Scientist: An aromatic phenylalanine sits in a loop at our site on the target, a pentapeptide repeat-containing protein from Limosilactobacillus oris.

The target sequence is: MVKTYEDQEFNQVTQGATELSDLKFVDCQFNNCRFEDLTLTNVQLQECSFRHCTIANVTTTFSAGRNLQFEQCNLIGISWGELVIDKYSLVIDRLTNSLLKYNNFIGMELPNFSFTTNEILNSNFEDCNLQKAQFNGCELADTQFISDDLRRADFTADIKIK

Our starting nanobody is: QVQLVESGGGSVQAGGSLRLSCAASGSSYEDLAMAWFRQAPGKGREGVAVIGKRKFYADAVKGRFTISQDNAKNTLYLQMNSLKPEDTAMYYCAAMYLYSDDDDDDNYDWITYWGQGTQVTVSS

Backbone model:
Amino acid sequence: MVKTYEDQEFNQVTQGATELSDLKFVDCQFNNCRFEDLTLTNVQLQECSFRHCTIANVTTTFSAGRNLQFEQCNLIGISWGELVIDKYSLVIDRLTNSLLKYNNFIGMELPNFSFTTNEILNSNFEDCNLQKAQFNGCELADTQFISDDLRRADFTADIKIK
Amino acid sequence: QVQLVESGGGSVQAGGSLRLSCAASGSSYEDLAMAWFRQAPGKGREGVAVIGKRKFYADAVKGRFTISQDNAKNTLYLQMNSLKPEDTAMYYCAAMYLYSDDDDDDNYDWITYWGQGTQVTVSS
Repeated sequence: MVKTYEDQEFNQVTQGATELSDLKFVDCQFNNCRFEDLTLTNVQLQECSFRHCTIANVTTTFSAGRNLQFEQCNLIGISWGELVIDKYSLVIDRLTNSLLKYNNFIGMELPNFSFTTNEILNSNFEDCNLQKAQFNGCELADTQFISDDLRRADFTADIKIK
Repeated sequence: QVQLVESGGGSVQAGGSLRLSCAASGSSYEDLAMAWFRQAPGKGREGVAVIGKRKFYADAVKGRFTISQDNAKNTLYLQMNSLKPEDTAMYYCAAMYLYSDDDDDDNYDWITYWGQGTQVTVSS
């Protein structure tokens, strides 16, 4: 049985070093939360937003996500391709003002996606459609792009914040 | 509306092999993914393998288990080799389908169906 949370707001939740299973979150907001060292088994995230959250070392292999929004988050060690389940929606709808470190984007459709305003460090984009993706003004230290479609993507490093 | 029926479970000695099958019938919804989960006595349900756009395995079964589908995608398989006592569990087939209400094309949901399970017991 899957427990469903709809239209809920979660503030200052700290959860770590455990397994969460059989959960569905729809239209939920997570503010100032810390999720570390979690294994998610049969967890579905749909139309959820995360603000001021730290999400680190969360295993998502048997879980799924779509239309997620992240603002001012620390995202560490995330394998985004594992959350992709259907062809009609993106896992990430918006990503702004966030730090990404040790993230993997593998096999994802991200045409026209804006990565501006973010720092993406020590991360990997592999086999992605990144046509017209916006990386201008984004710090990309030690981030690799392998076998990606980068036609018309913008990588100018001189974009000023403001 | 979708029915999933598992078969192929049973008792084997450690080191043996079993092949689980899951027959799917019912709706013409667009299928997204099929997976095997398992639950050992006194433990939570855990993922074993998933197939769809992606194919992934739990670390505990990598190199020993293989997930596959037949050409018509009506039957899901789990080939389990080099079985260990730790693999003893009820094995469940799961299928996730995309559902859209005809009244609202932007209102998509994921519907997951589960089988009743098939028992696998591995003795030392």

Numbering each chain sequentially, without an antibody scheme, how do they meet?

Colleague: Every structure and effect we discuss is computed, and none rests on a binding measurement. That phenylalanine, target F62, lies against binder F37, V50 and A58. In the binder's CDR3 loop, W110 spreads across target Q44, Q46, A64, G65, R66 and I85.

Scientist: Each step mutates the baseline, our best binder so far. What does F56→Y in CDR2 do?

Colleague: It is predicted to improve binding and becomes the baseline. The ring still rests on target T61 and E82, while tyrosine adds a hydrogen bond to the backbone of target G81. The extra hydroxyl probably explains the gain.

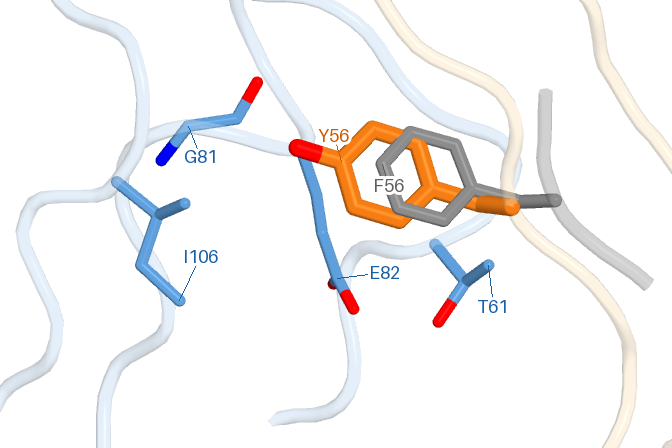
F56→Y with target T61, G81, E82 and I106, showing the old side chain gray, the new orange and target residues blue. Only one of the repeated predictions is pictured each time, with dashes for its possible hydrogen bonds; only those that persist from model to model count as bonds in the text.

Scientist: And G52→N, in the same loop?

Colleague: It scores below the baseline. Glycine has no lasting contact, whereas asparagine hydrogen-bonds to the backbone of target V84. That doesn't explain the loss, though replacing flexible glycine may strain this design's loop.

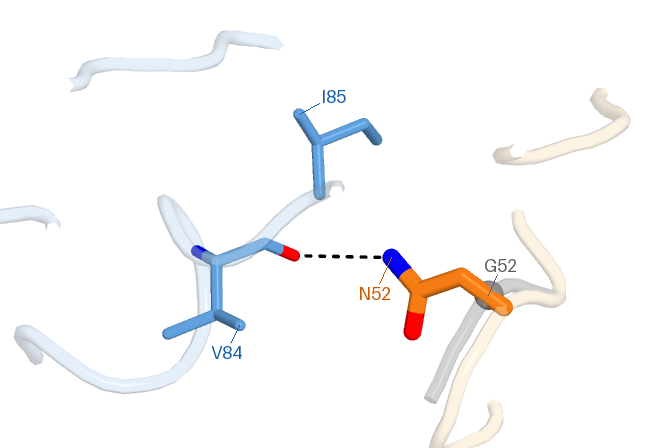
G52→N beside target V84 and I85.

Scientist: What about K53→R next door?

Colleague: Predicted binding is essentially unchanged, so lysine stays. Either positive side chain pairs with target E109. Arginine trades a hydrogen bond to target G107 for packing against target V84, and binder R54 gains a salt bridge to target D127. These may offset one another.

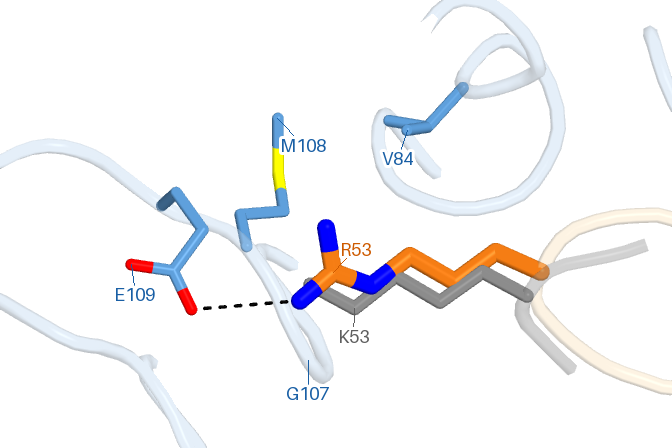
K53→R with target V84, G107 and E109.

Scientist: How does Y56→R + M96→I + W110→F fare?

Colleague: It comes out behind in the prediction. Arginine loses the bond to target G81, and isoleucine in CDR3 keeps target I85 but loses Q44. Phenylalanine covers the same residues as tryptophan with a smaller ring. New polar contacts apparently don't compensate, but no single mutation can be blamed.

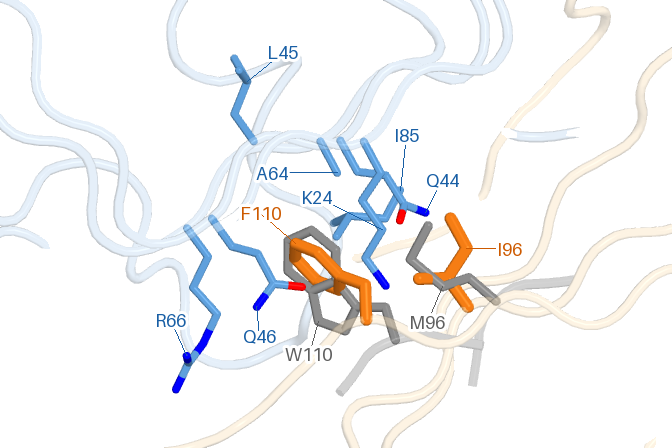
W110→F and M96→I with target Q44, Q46, R66 and I85.

Scientist: And L32→V + M96→L + I111→E?

Colleague: The predicted effect is negative. Position 32 in CDR1 only grazes target I85 either way, and 111 in CDR3 has no stable contact. Leucine at 96 loses target Q44, like isoleucine, so methionine's flexible reach may help, although neither step isolates it.

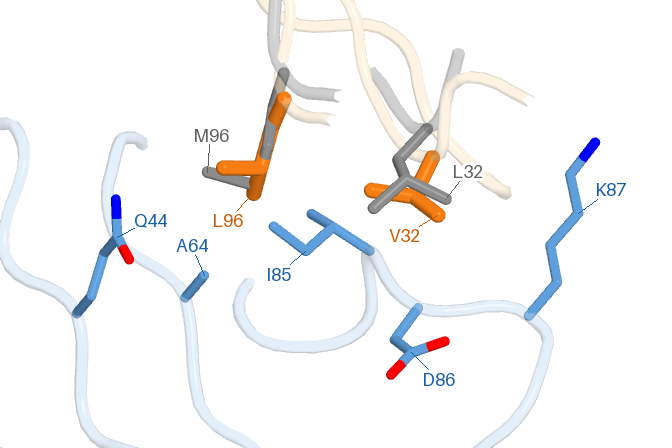
M96→L and L32→V with target Q44, A64 and I85.

Scientist: What happens with L32→T + Y56→W + D109→Y?

Colleague: It scores far below the baseline, with no reliable model of the complex. The mutations remove the hydroxyl suited to target G81 and the charge pairing with target K24, both plausible costs.

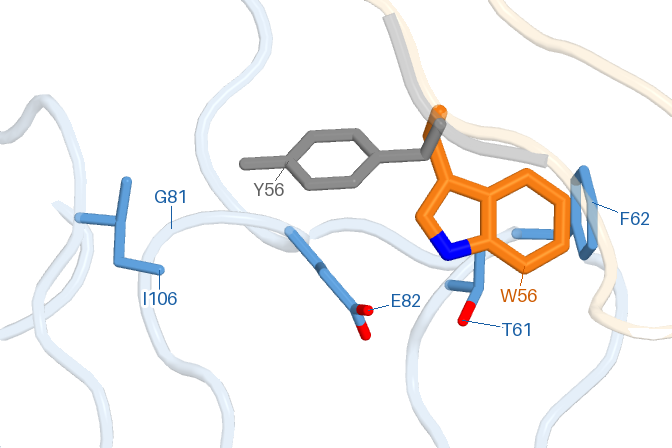
Y56→W laid onto the earlier design's pose, near target T61, F62, G81 and E82.

Scientist: Take G52→F + R54→N + Y57→S, all in CDR2.

Colleague: Predicted binding is sharply reduced, and the binder's placement becomes uncertain. In the baseline, its R54 leans on target I106, and its Y57 brushes target T61 and F62. Shortening those while putting a ring in glycine's place might disrupt the loop.

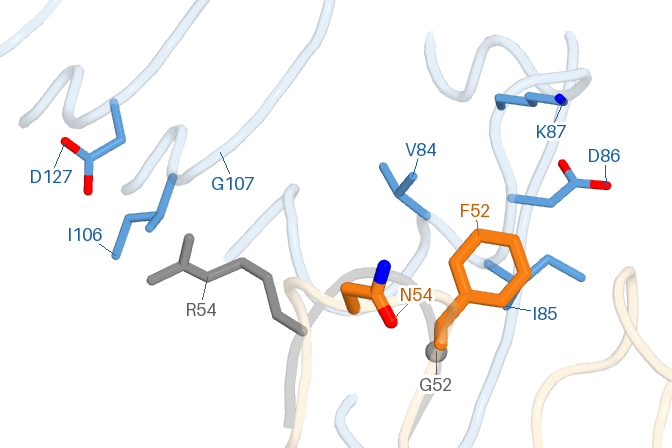
G52→F and R54→N laid onto the earlier design's pose, near target V84, I106 and D127.

Scientist: What about Y57→L alone?

Colleague: It scores about level, and tyrosine stays. Leucine keeps only a glancing contact with target F62, suggesting that the tyrosine ring contributes little here.

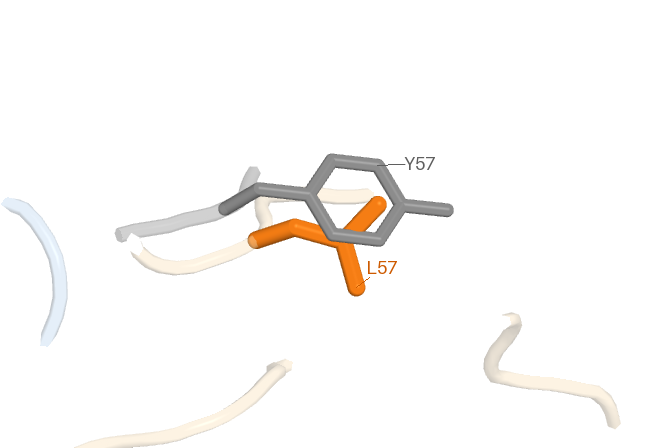
Y57→L, with no target residue near enough to draw.

Scientist: And L32→E + L98→W + D109→L?

Colleague: The predicted effect is strongly negative, and the new contacts can't be trusted. Leucine cannot replace aspartate's salt bridge to target K24, and tryptophan may be too bulky where binder L98 meets target Y88. Their shares are unknown.

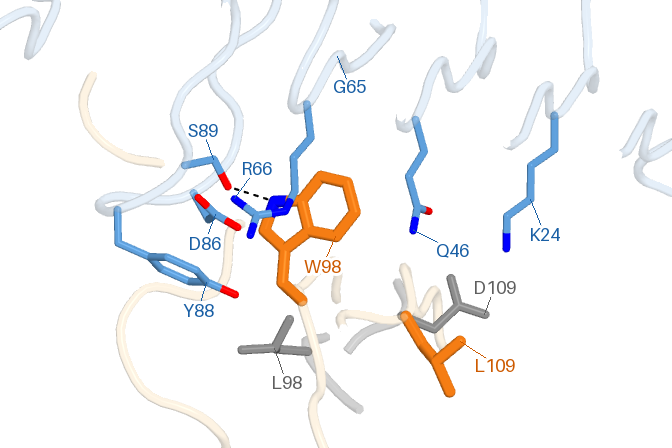
L98→W and D109→L with target K24, R66 and Y88.

Scientist: What does Y108→P do in CDR3?

Colleague: It is predicted to impair binding. Both residues hydrogen-bond through their backbone to target R66, so the contacts offer no explanation. Proline may restrict the loop unfavorably.

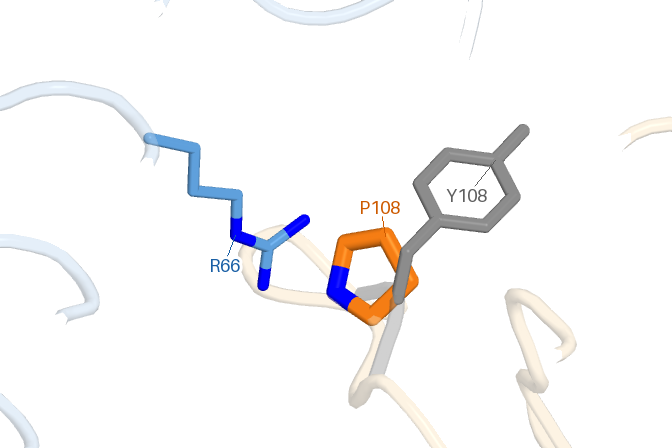
Y108→P beside target R66.

Scientist: And T112→F, further along?

Colleague: It falls far behind in the prediction. Threonine just reaches target Q44, and with phenylalanine no dependable arrangement emerges. A large nonpolar ring may fit poorly beside that polar strand residue.

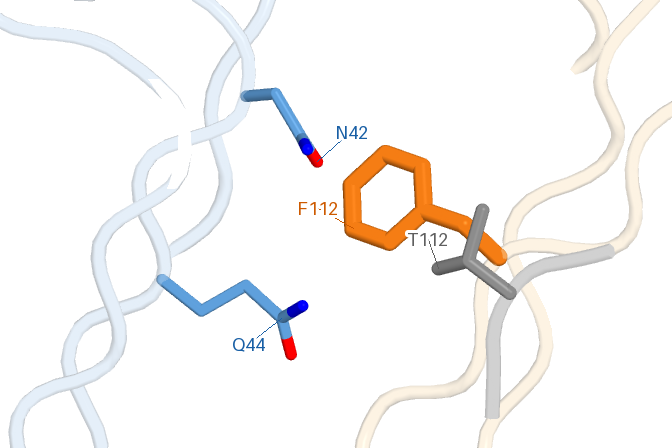
T112→F near target N42 and Q44.

Scientist: How about L32→R + Y57→R + L98→K?

Colleague: Predicted binding is reduced. Lysine gives up leucine's packing against target Y88 and merely skims target D86, while neither arginine finds a firm partner. The binder shifts, bringing its A35, A94 and M96 onto target F62 in place of its A58. The added positive charge seems poorly matched.

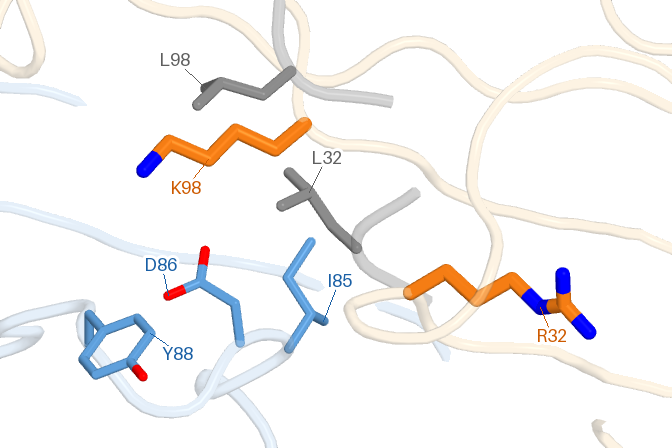
L98→K and L32→R with target I85, D86 and Y88.

Scientist: And L32→F + L98→Y + T112→D?

Colleague: That scores far below the baseline. Tyrosine exchanges target Y88 for R66, D86 and S89, hydrogen-bonding to the last, and aspartate bonds to target Q44. However, phenylalanine has no steady partner, binder M96 leaves target Q44, and binder D109 loses its salt bridge to target K24. Those losses may outweigh the new bonds.

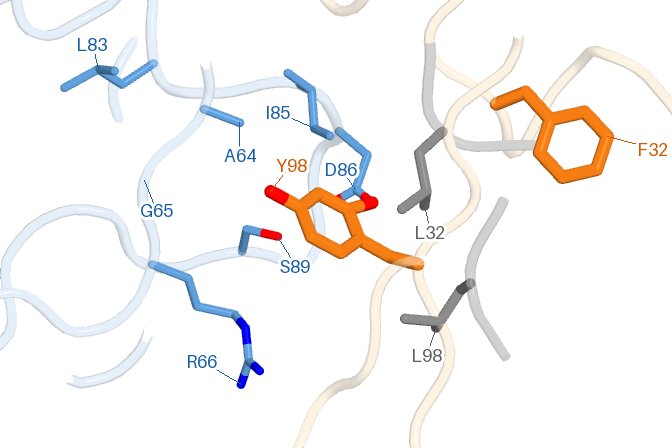
L98→Y and L32→F with target R66, I85, D86 and S89.

Scientist: What does A58→E do in CDR2?

Colleague: Its predicted effect is negative. Both side chains lie against target F62, but glutamate probably pays for bringing a charge beside that nonpolar ring.

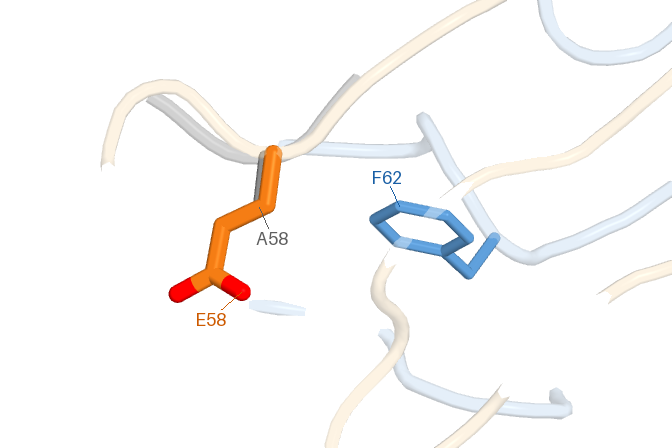
A58→E beside target F62.

Scientist: And D31→L + V50→I + I111→E?

Colleague: It comes out ahead in the prediction, and all three enter the baseline. Position 50 in CDR2 still meets target F62, and the larger isoleucine may fit more snugly. Binder positions 31 and 111 lack stable contacts before and after, yet could act indirectly, so the credit stays with the set. Binder M96 loses target Q44 here too, suggesting that contact is dispensable.

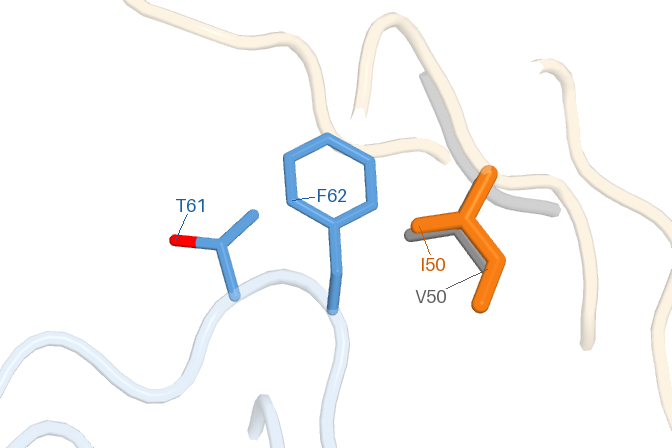
V50→I beside target T61 and F62.

Scientist: What about G52→N on this baseline?

Colleague: Predicted binding is improved, and the mutation is kept. Where glycine has no steady partner, asparagine now hydrogen-bonds to the backbone of target E82 and rests against target V84. Binder A33 moves from target I85 to V84, binder M96 gains target A64, and binder E30 leaves target Y88 to pack against K87. Since the same mutation scores below the earlier baseline, the three intervening changes presumably let it settle differently.

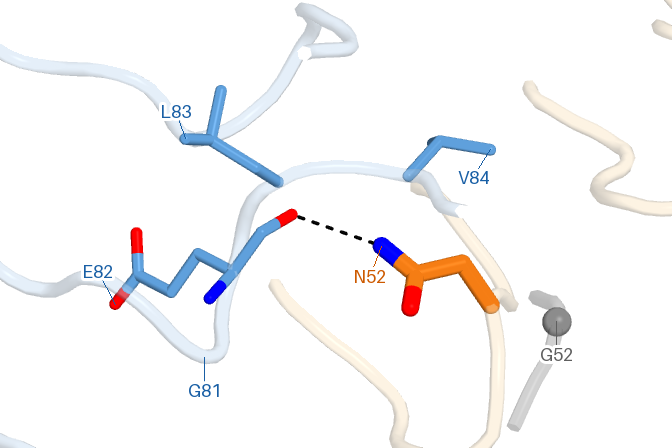
G52→N with target G81, E82, L83 and V84.

Scientist: Which design is best overall?

Colleague: The one carrying D31→L + V50→I + G52→N + F56→Y + I111→E. It scores far above the start, with a confidently predicted interface.

Its sequence is: QVQLVESGGGSVQAGGSLRLSCAASGSSYELLAMAWFRQAPGKGREGVAIINKRKYYADAVKGRFTISQDNAKNTLYLQMNSLKPEDTAMYYCAAMYLYSDDDDDDNYDWETYWGQGTQVTVSS

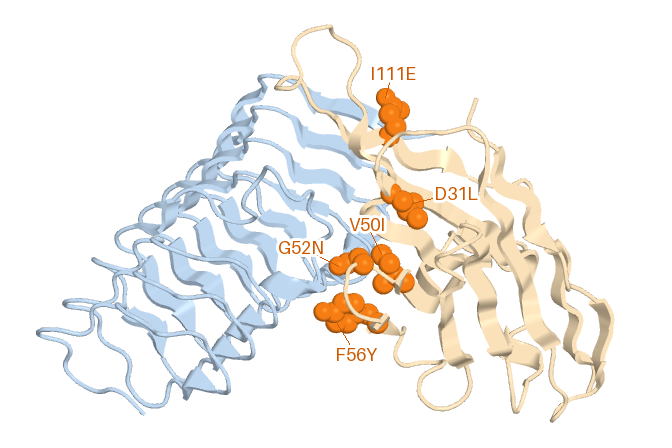
The final complex, with the target pale blue, the binder pale orange and side chains differing from the start as orange spheres.

Scientist: So what does this target want from a binder?

Colleague: The predictions favor nonpolar side chains around target F62, here binder F37 and I50. They favor tyrosine at 56 against target T61 and E82, although its bond to target G81 is absent from the final model. Asparagine at 52 is favored only in the background with binder L31, I50 and E111.

In CDR3, the favored design keeps broad, aromatic W110 across the target's strands, flexible M96 against target Q44, A64 and V84, and nonpolar L98 against target Y88. Charges suit places with a partner: binder D109 with target K24, and binder R54 with target D127.

The predictions disfavor glutamate at binder position 58, proline at 108 and especially phenylalanine at 112. They also argue against replacing binder M96, L98, D109 or W110, though that evidence comes only from combined mutations.